Client: The target is Sjogrens syndrome scleroderma autoantigen 1, from the TACK group.

Target sequence: MRIFVSREKDEAIRMKRMVDLLRSGATMLADVCPICNSPLFKLKSGEIFCPGCEKRVIFVKEGEDITKITQIQAISELTSTASQKIMELTNMAKFESDLDRLYEIGRCVLTWLEIFERVRKMQA

Starting minibinder: QLFAKERGGIKVIFSEEIIERNQRIFARLLRILRSEGMSEDELRRIQRSFRKEARIDRREIRRLRRQ

Computed backbone of the complex, before any changes:
Amino acid sequence: MRIFVSREKDEAIRMKRMVDLLRSGATMLADVCPICNSPLFKLKSGEIFCPGCEKRVIFVKEGEDITKITQIQAISELTSTASQKIMELTNMAKFESDLDRLYEIGRCVLTWLEIFERVRKMQA
Amino acid sequence: QLFAKERGGIKVIFSEEIIERNQRIFARLLRILRSEGMSEDELRRIQRSFRKEARIDRREIRRLRRQ
Repeated sequence: MRIFVSREKDEAIRMKRMVDLLRSGATMLADVCPICNSPLFKLKSGEIFCPGCEKRVIFVKEGEDITKITQIQAISELTSTASQKIMELTNMAKFESDLDRLYEIGRCVLTWLEIFERVRKMQA
Repeated sequence: QLFAKERGGIKVIFSEEIIERNQRIFARLLRILRSEGMSEDELRRIQRSFRKEARIDRREIRRLRRQ
């Protein structure tokens, strides 16, 4: 056993992720990730997940517009980010007593709310 | 996010080595789950799901080798 455990630790972490996936009801697929060769898992949601890359995998049929799929992913990530930023800004406002800073926090909240509403409408 | 292409049997790197490796990984996962107390009924359910997804292994390899 090498004193460096980073590669061994990564393999153990990957195995633990796969165990956790099976416990959660995911099904191990015969497919492997094209990047890291880890077995892929089909989640209960129907999504395909790679435990090595820790990323969702989308199977694309030949001829499908990968650009549209990438845009849908980016919009989904932006929705999540906007929600998180709104929560962070709300918490900052809760403990902020300086009126100038409160005003700026409020302006940021309005900006992220507008972003959230626009992105949510794109997903409808 | 990762994107993968699939086109029928596009898992063209189908080889006995890859299938056997995944089966060995799966066997280790079952062993760990069993040692952590998962019931035999749940283990059978997980096994059935994996076999359903991988049922084409031997037949597909045999077909591809004849090509």

Consultant: All structures and binding outcomes here are computed predictions, with no experiment to confirm them.

Client: What does R28V/L33I do to the binder?

Consultant: In its first helix, R28 touches target M15, and L33 touches target V19, L22 and R23. The variant comes out behind in the prediction. Its placement is too uncertain to read contacts, though both new residues are beta-branched and may destabilize the helix.

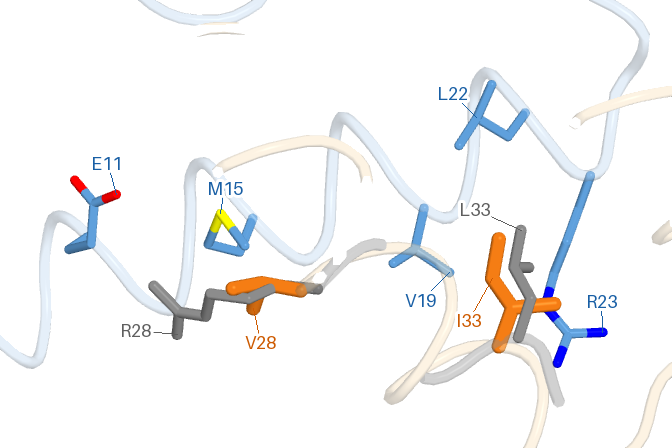
R28V/L33I near target M15, V19, L22 and R23, with old side chains gray, new ones orange and target residues blue. Each close-up shows one of several predicted models, with close polar atoms joined by dashes; only those that persist from model to model count as bonds in the text.

Client: And F3Y/F26N/F50V/E53L?

Consultant: F3, in the first strand, meets target I58 and I69. From the helices, F26 and F50 meet target M28, and E53 target L29. This falls far behind, with no reliable placement. Losing two aromatic rings around M28 may hurt, but no change is isolated.

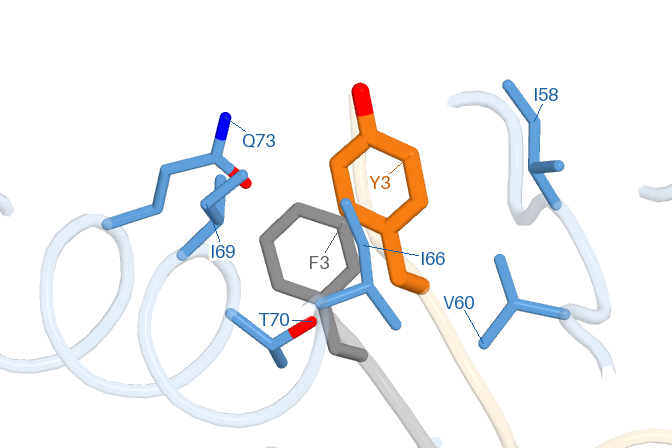
F3Y near target I58, V60 and I69.

Client: What about V12T?

Consultant: V12, in the second strand, has no consistent target contact. The variant comes out ahead and becomes the parent sequence. Threonine finds no partner either, so contacts don't explain the gain.

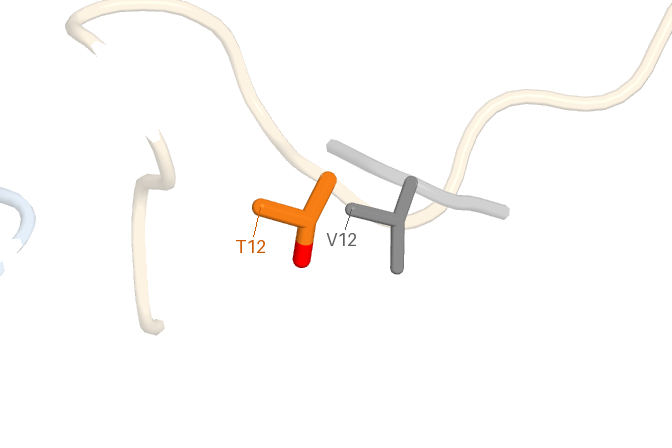
V12T, with no target residue close enough to draw.

Client: How does R7K fare?

Consultant: R7, in the first strand, grazes target E62. The prediction is about level, so R7 stays. Lysine keeps the charge and the marginal contact, probably why little changes.

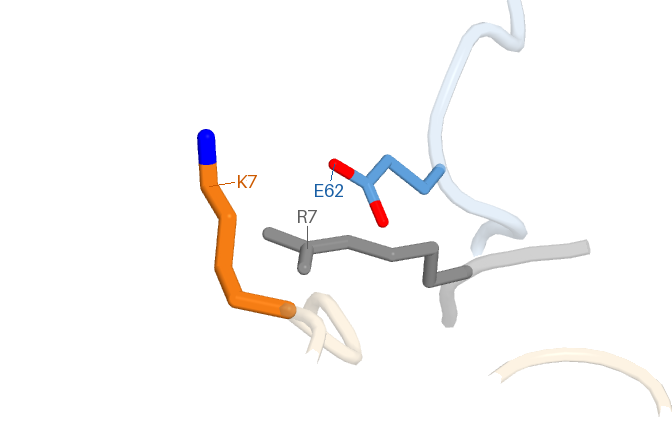
R7K beside target E62.

Client: What happens with L29I/L33F?

Consultant: Both first-helix leucines touch target V19 and L22, with L29 also reaching target M15 and M18, and L33 target R23. The pair comes out behind. The replacements keep those partners, so leucine's shape may simply fit better at one or both sites.

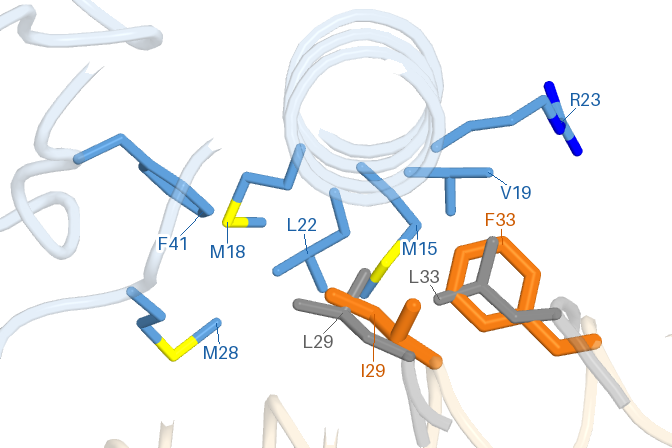
L29I/L33F against target M15, M18, V19, L22 and R23.

Client: And I13L?

Consultant: I13, in the second strand, lacks a steady target partner. The prediction puts leucine ahead, and it is carried forward. It has no steady partner either, leaving the gain unexplained by contacts.

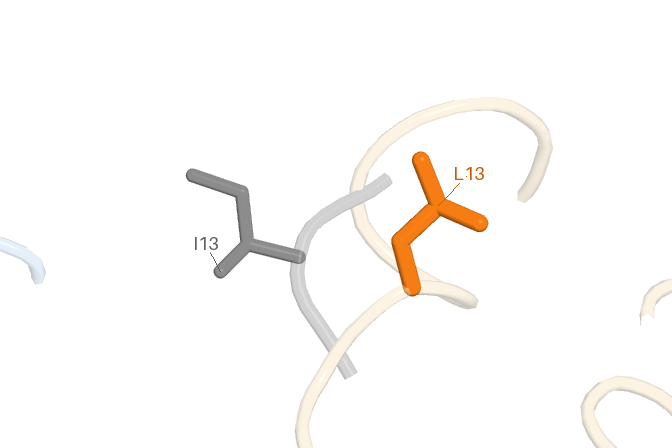
I13L, with no target residue in drawing range.

Client: What does I10V do?

Consultant: I10, on the same strand, only brushes target E62. The variant finishes roughly even, and isoleucine stays. Valine makes no consistent contact, but there seems little to lose in this pose.

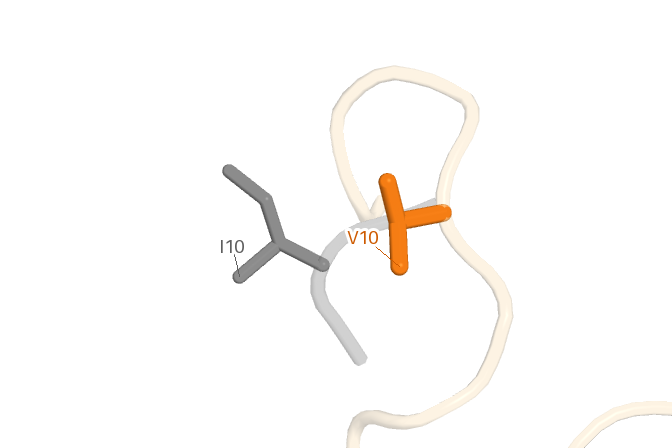
I10V, with no target residue near enough to show.

Client: How about E6D/R21T/M38E/F50I?

Consultant: E6 hydrogen-bonds backbone to backbone with target V60 and touches K61 beside it. R21 bonds to target N37's backbone, loop residue M38 rests against target R23, and F50 against target M28. The variant lands far behind. D6 keeps the backbone bond, E38 forms a salt bridge with R23 and I50 still meets M28, but T21 loses N37. Shorter side chains may cost more than the bridge returns, though no one change can be blamed.

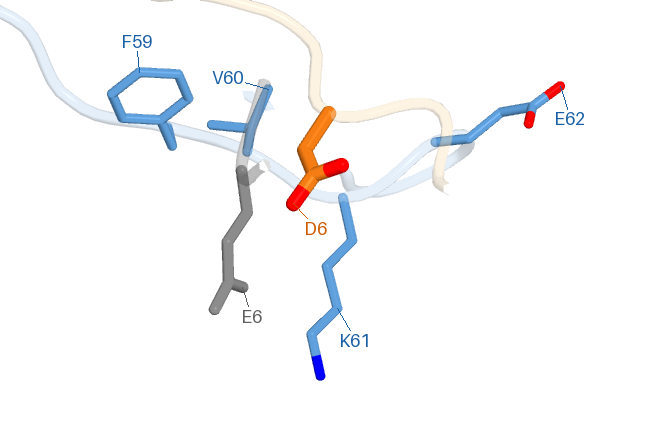
E6D near target F59, V60, K61 and E62.

Client: And K5R/G8D?

Consultant: K5, in the first strand, skims target F59 and V60, while G8, in the following loop, skims target E62. This comes out ahead and becomes the parent sequence. The pose shifts: R5 forms a salt bridge with target D31, D8 meets target I48, and binder I10 gains target V57. The new charge pair may favor this arrangement, although the two changes can't be separated.

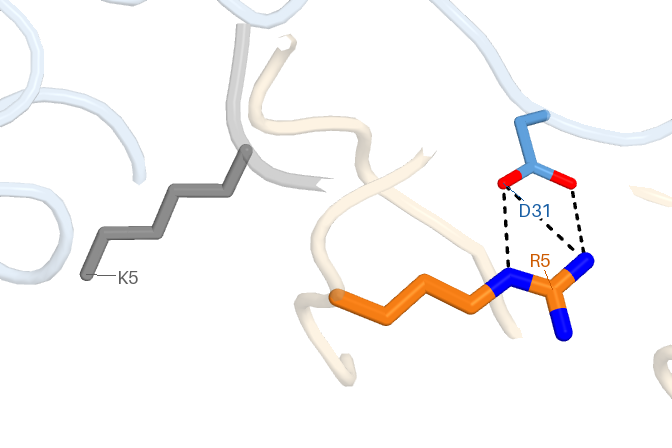
K5R beside target D31.

Client: What about E6M?

Consultant: E6, in the first strand, now has no steady target contact. Methionine comes out behind. It just grazes target D31 and V32, and the pose shifts again. Binder R5 and R7 lose their salt bridges to D31, which a new one from binder K11 apparently doesn't offset.

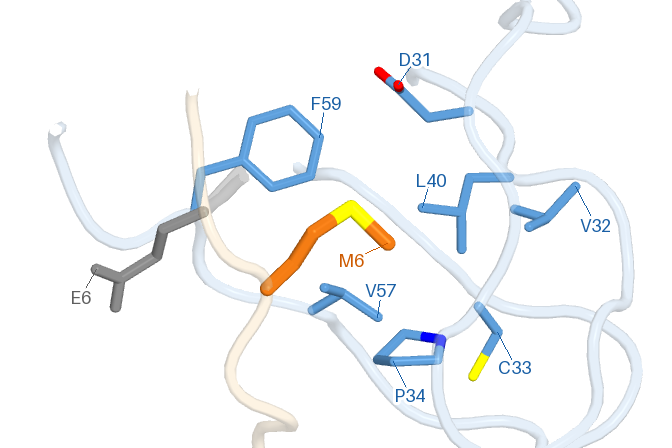
E6M near target D31, V32 and P34.

Client: How does E53K fare?

Consultant: E53, in the second helix, lies against target L29. The prediction puts this variant far behind. Lysine meets target T27 instead, and binder R7 and F50 also lose target L29. Reversing the charge in an arginine-rich helix may disturb the packing there.

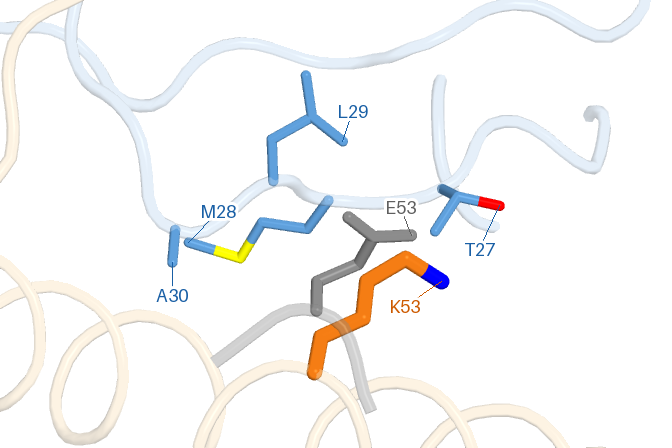
E53K near target T27, M28 and L29.

Client: What does I10V do in the present parent sequence?

Consultant: I10 now sits against target I48 and V57. This time valine comes out behind. It keeps V57 and reaches target F59 but loses I48. Isoleucine's extra carbon seems to matter once this position joins the interface.

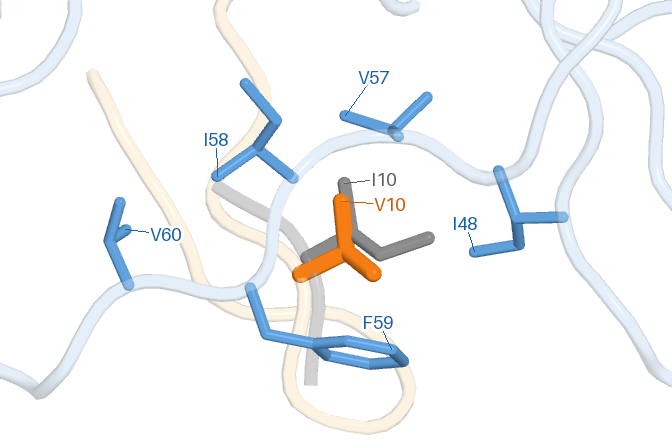
I10V among target I48, V57 and F59.

Client: And K11S/R28E?

Consultant: K11, in the second strand, lightly touches target P34 and V60, and R28 contacts target M15. The variant trails the parent sequence. Serine makes only glancing contacts with target P34, V57, V60 and I69, while E28 keeps M15, so the contacts give no clear cause.

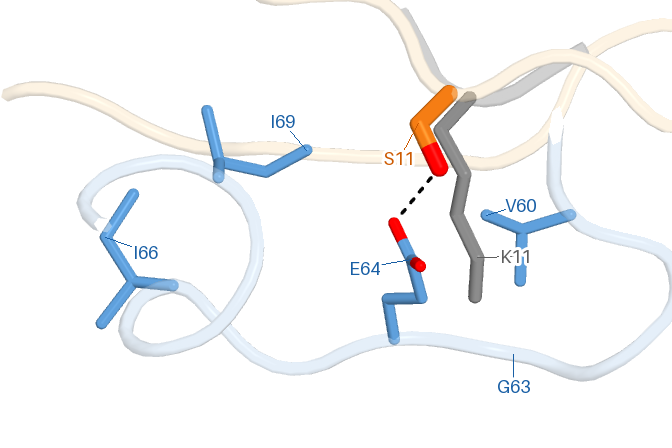
K11S near target V60, I66 and I69.

Client: What happens with T12L/I19F/S49T/A54S?

Consultant: T12 now hydrogen-bonds to target D31 and touches target L40. In the helices, I19 and A54 graze target A30, and S49 target T27. The set comes out behind. L12 and F19 have no steady partners, T49 settles against T27, and S54 still grazes A30. The pose shifts and binder R5 loses its salt bridge, so a weaker hold on D31 is a plausible cause.

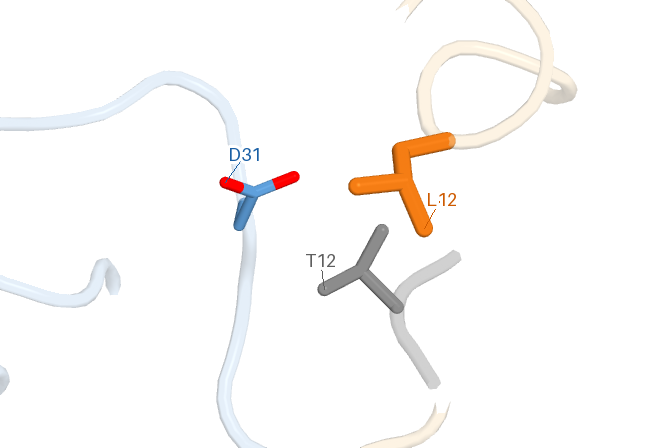
T12L near target D31.

Client: How about K11M?

Consultant: K11 has only its light contact with target P34 and V60. The result is about level, so lysine stays. Methionine nestles against target V60 and I69, but binder N22 loses a bond to target D31's backbone, perhaps cancelling any benefit.

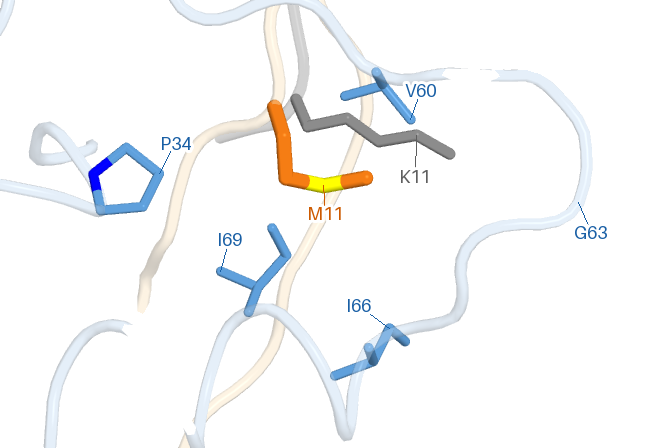
K11M near target P34, V60 and I69.

Client: And R7L/K11P/S49G/A54V?

Consultant: R7 touches target L29 and forms a salt bridge with target D31. K11 skims target P34 and V60, S49 target T27, and A54 target A30. This comes out ahead, and all four changes are kept. L7 meets target I48, and P11 fits against target P34, V60 and I69, while G49 and V54 remain marginal. Better nonpolar packing along the strands may be responsible, though no change is isolated.

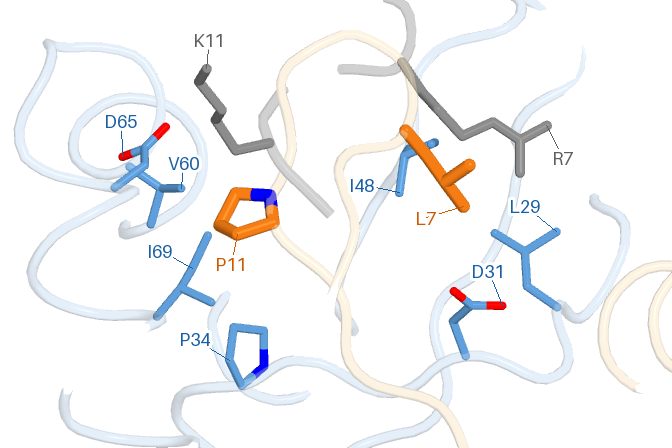
R7L/K11P near target P34, I48, V60 and I69.

Client: What does T12N do?

Consultant: T12 hydrogen-bonds to target D31 and contacts target L40. Asparagine finishes about even, so threonine stays. N12 preserves both interactions, suggesting that either small polar side chain can serve.

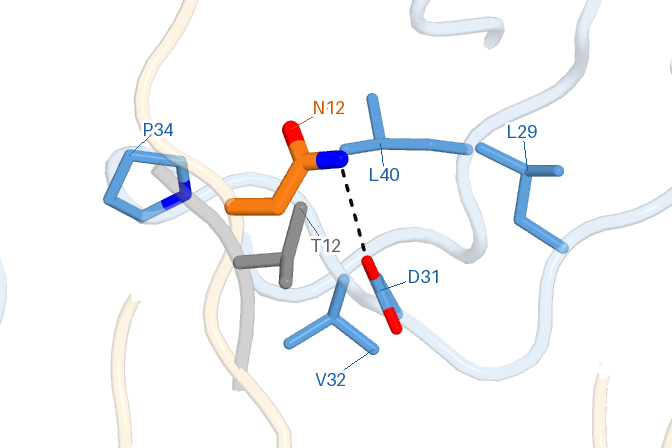
T12N beside target D31 and L40.

Client: Which design is best overall?

Consultant: The one carrying K5R/R7L/G8D/K11P/V12T/I13L/S49G/A54V. It comes out far ahead of the start in the prediction, with a confidently modeled interface.

Its sequence: QLFARELDGIPTLFSEEIIERNQRIFARLLRILRSEGMSEDELRRIQRGFRKEVRIDRREIRRLRRQ

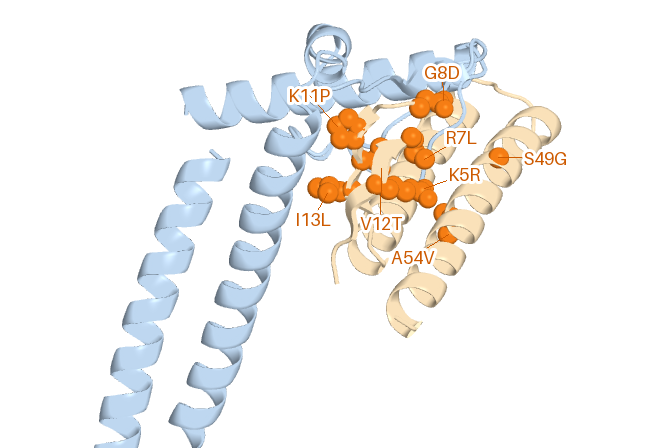
The whole final complex, with the target pale blue, the binder pale orange and side chains that differ from the start as orange spheres.

Client: So what does this target want from a binder?

Consultant: The predictions favor broad nonpolar packing with a few polar anchors. On the binder's helices, I25, L29, I32, L33 and I46 cover the target's M15, M18, V19 and L22 patch, while F26 and F50 meet target M28. Binder R21 and N22 hydrogen-bond to the target's backbone, and E36 pairs with target R23. None of these positions is varied alone, so their importance is inferred.

On the strands, the predictions favor nonpolar L7, I10, P11 and L13 against target I48, V57, P34, V60 and I69. Target D31 is best served by arginine at binder position 5 and a small hydrogen-bonding residue, threonine or asparagine, at 12.

They disfavor lysine in place of binder E53, methionine at 6 and, once position 10 faces target I48, valine there. Combined changes that replace L33 or remove the F50 ring also come out behind, so even nonpolar substitutions on the helices call for caution.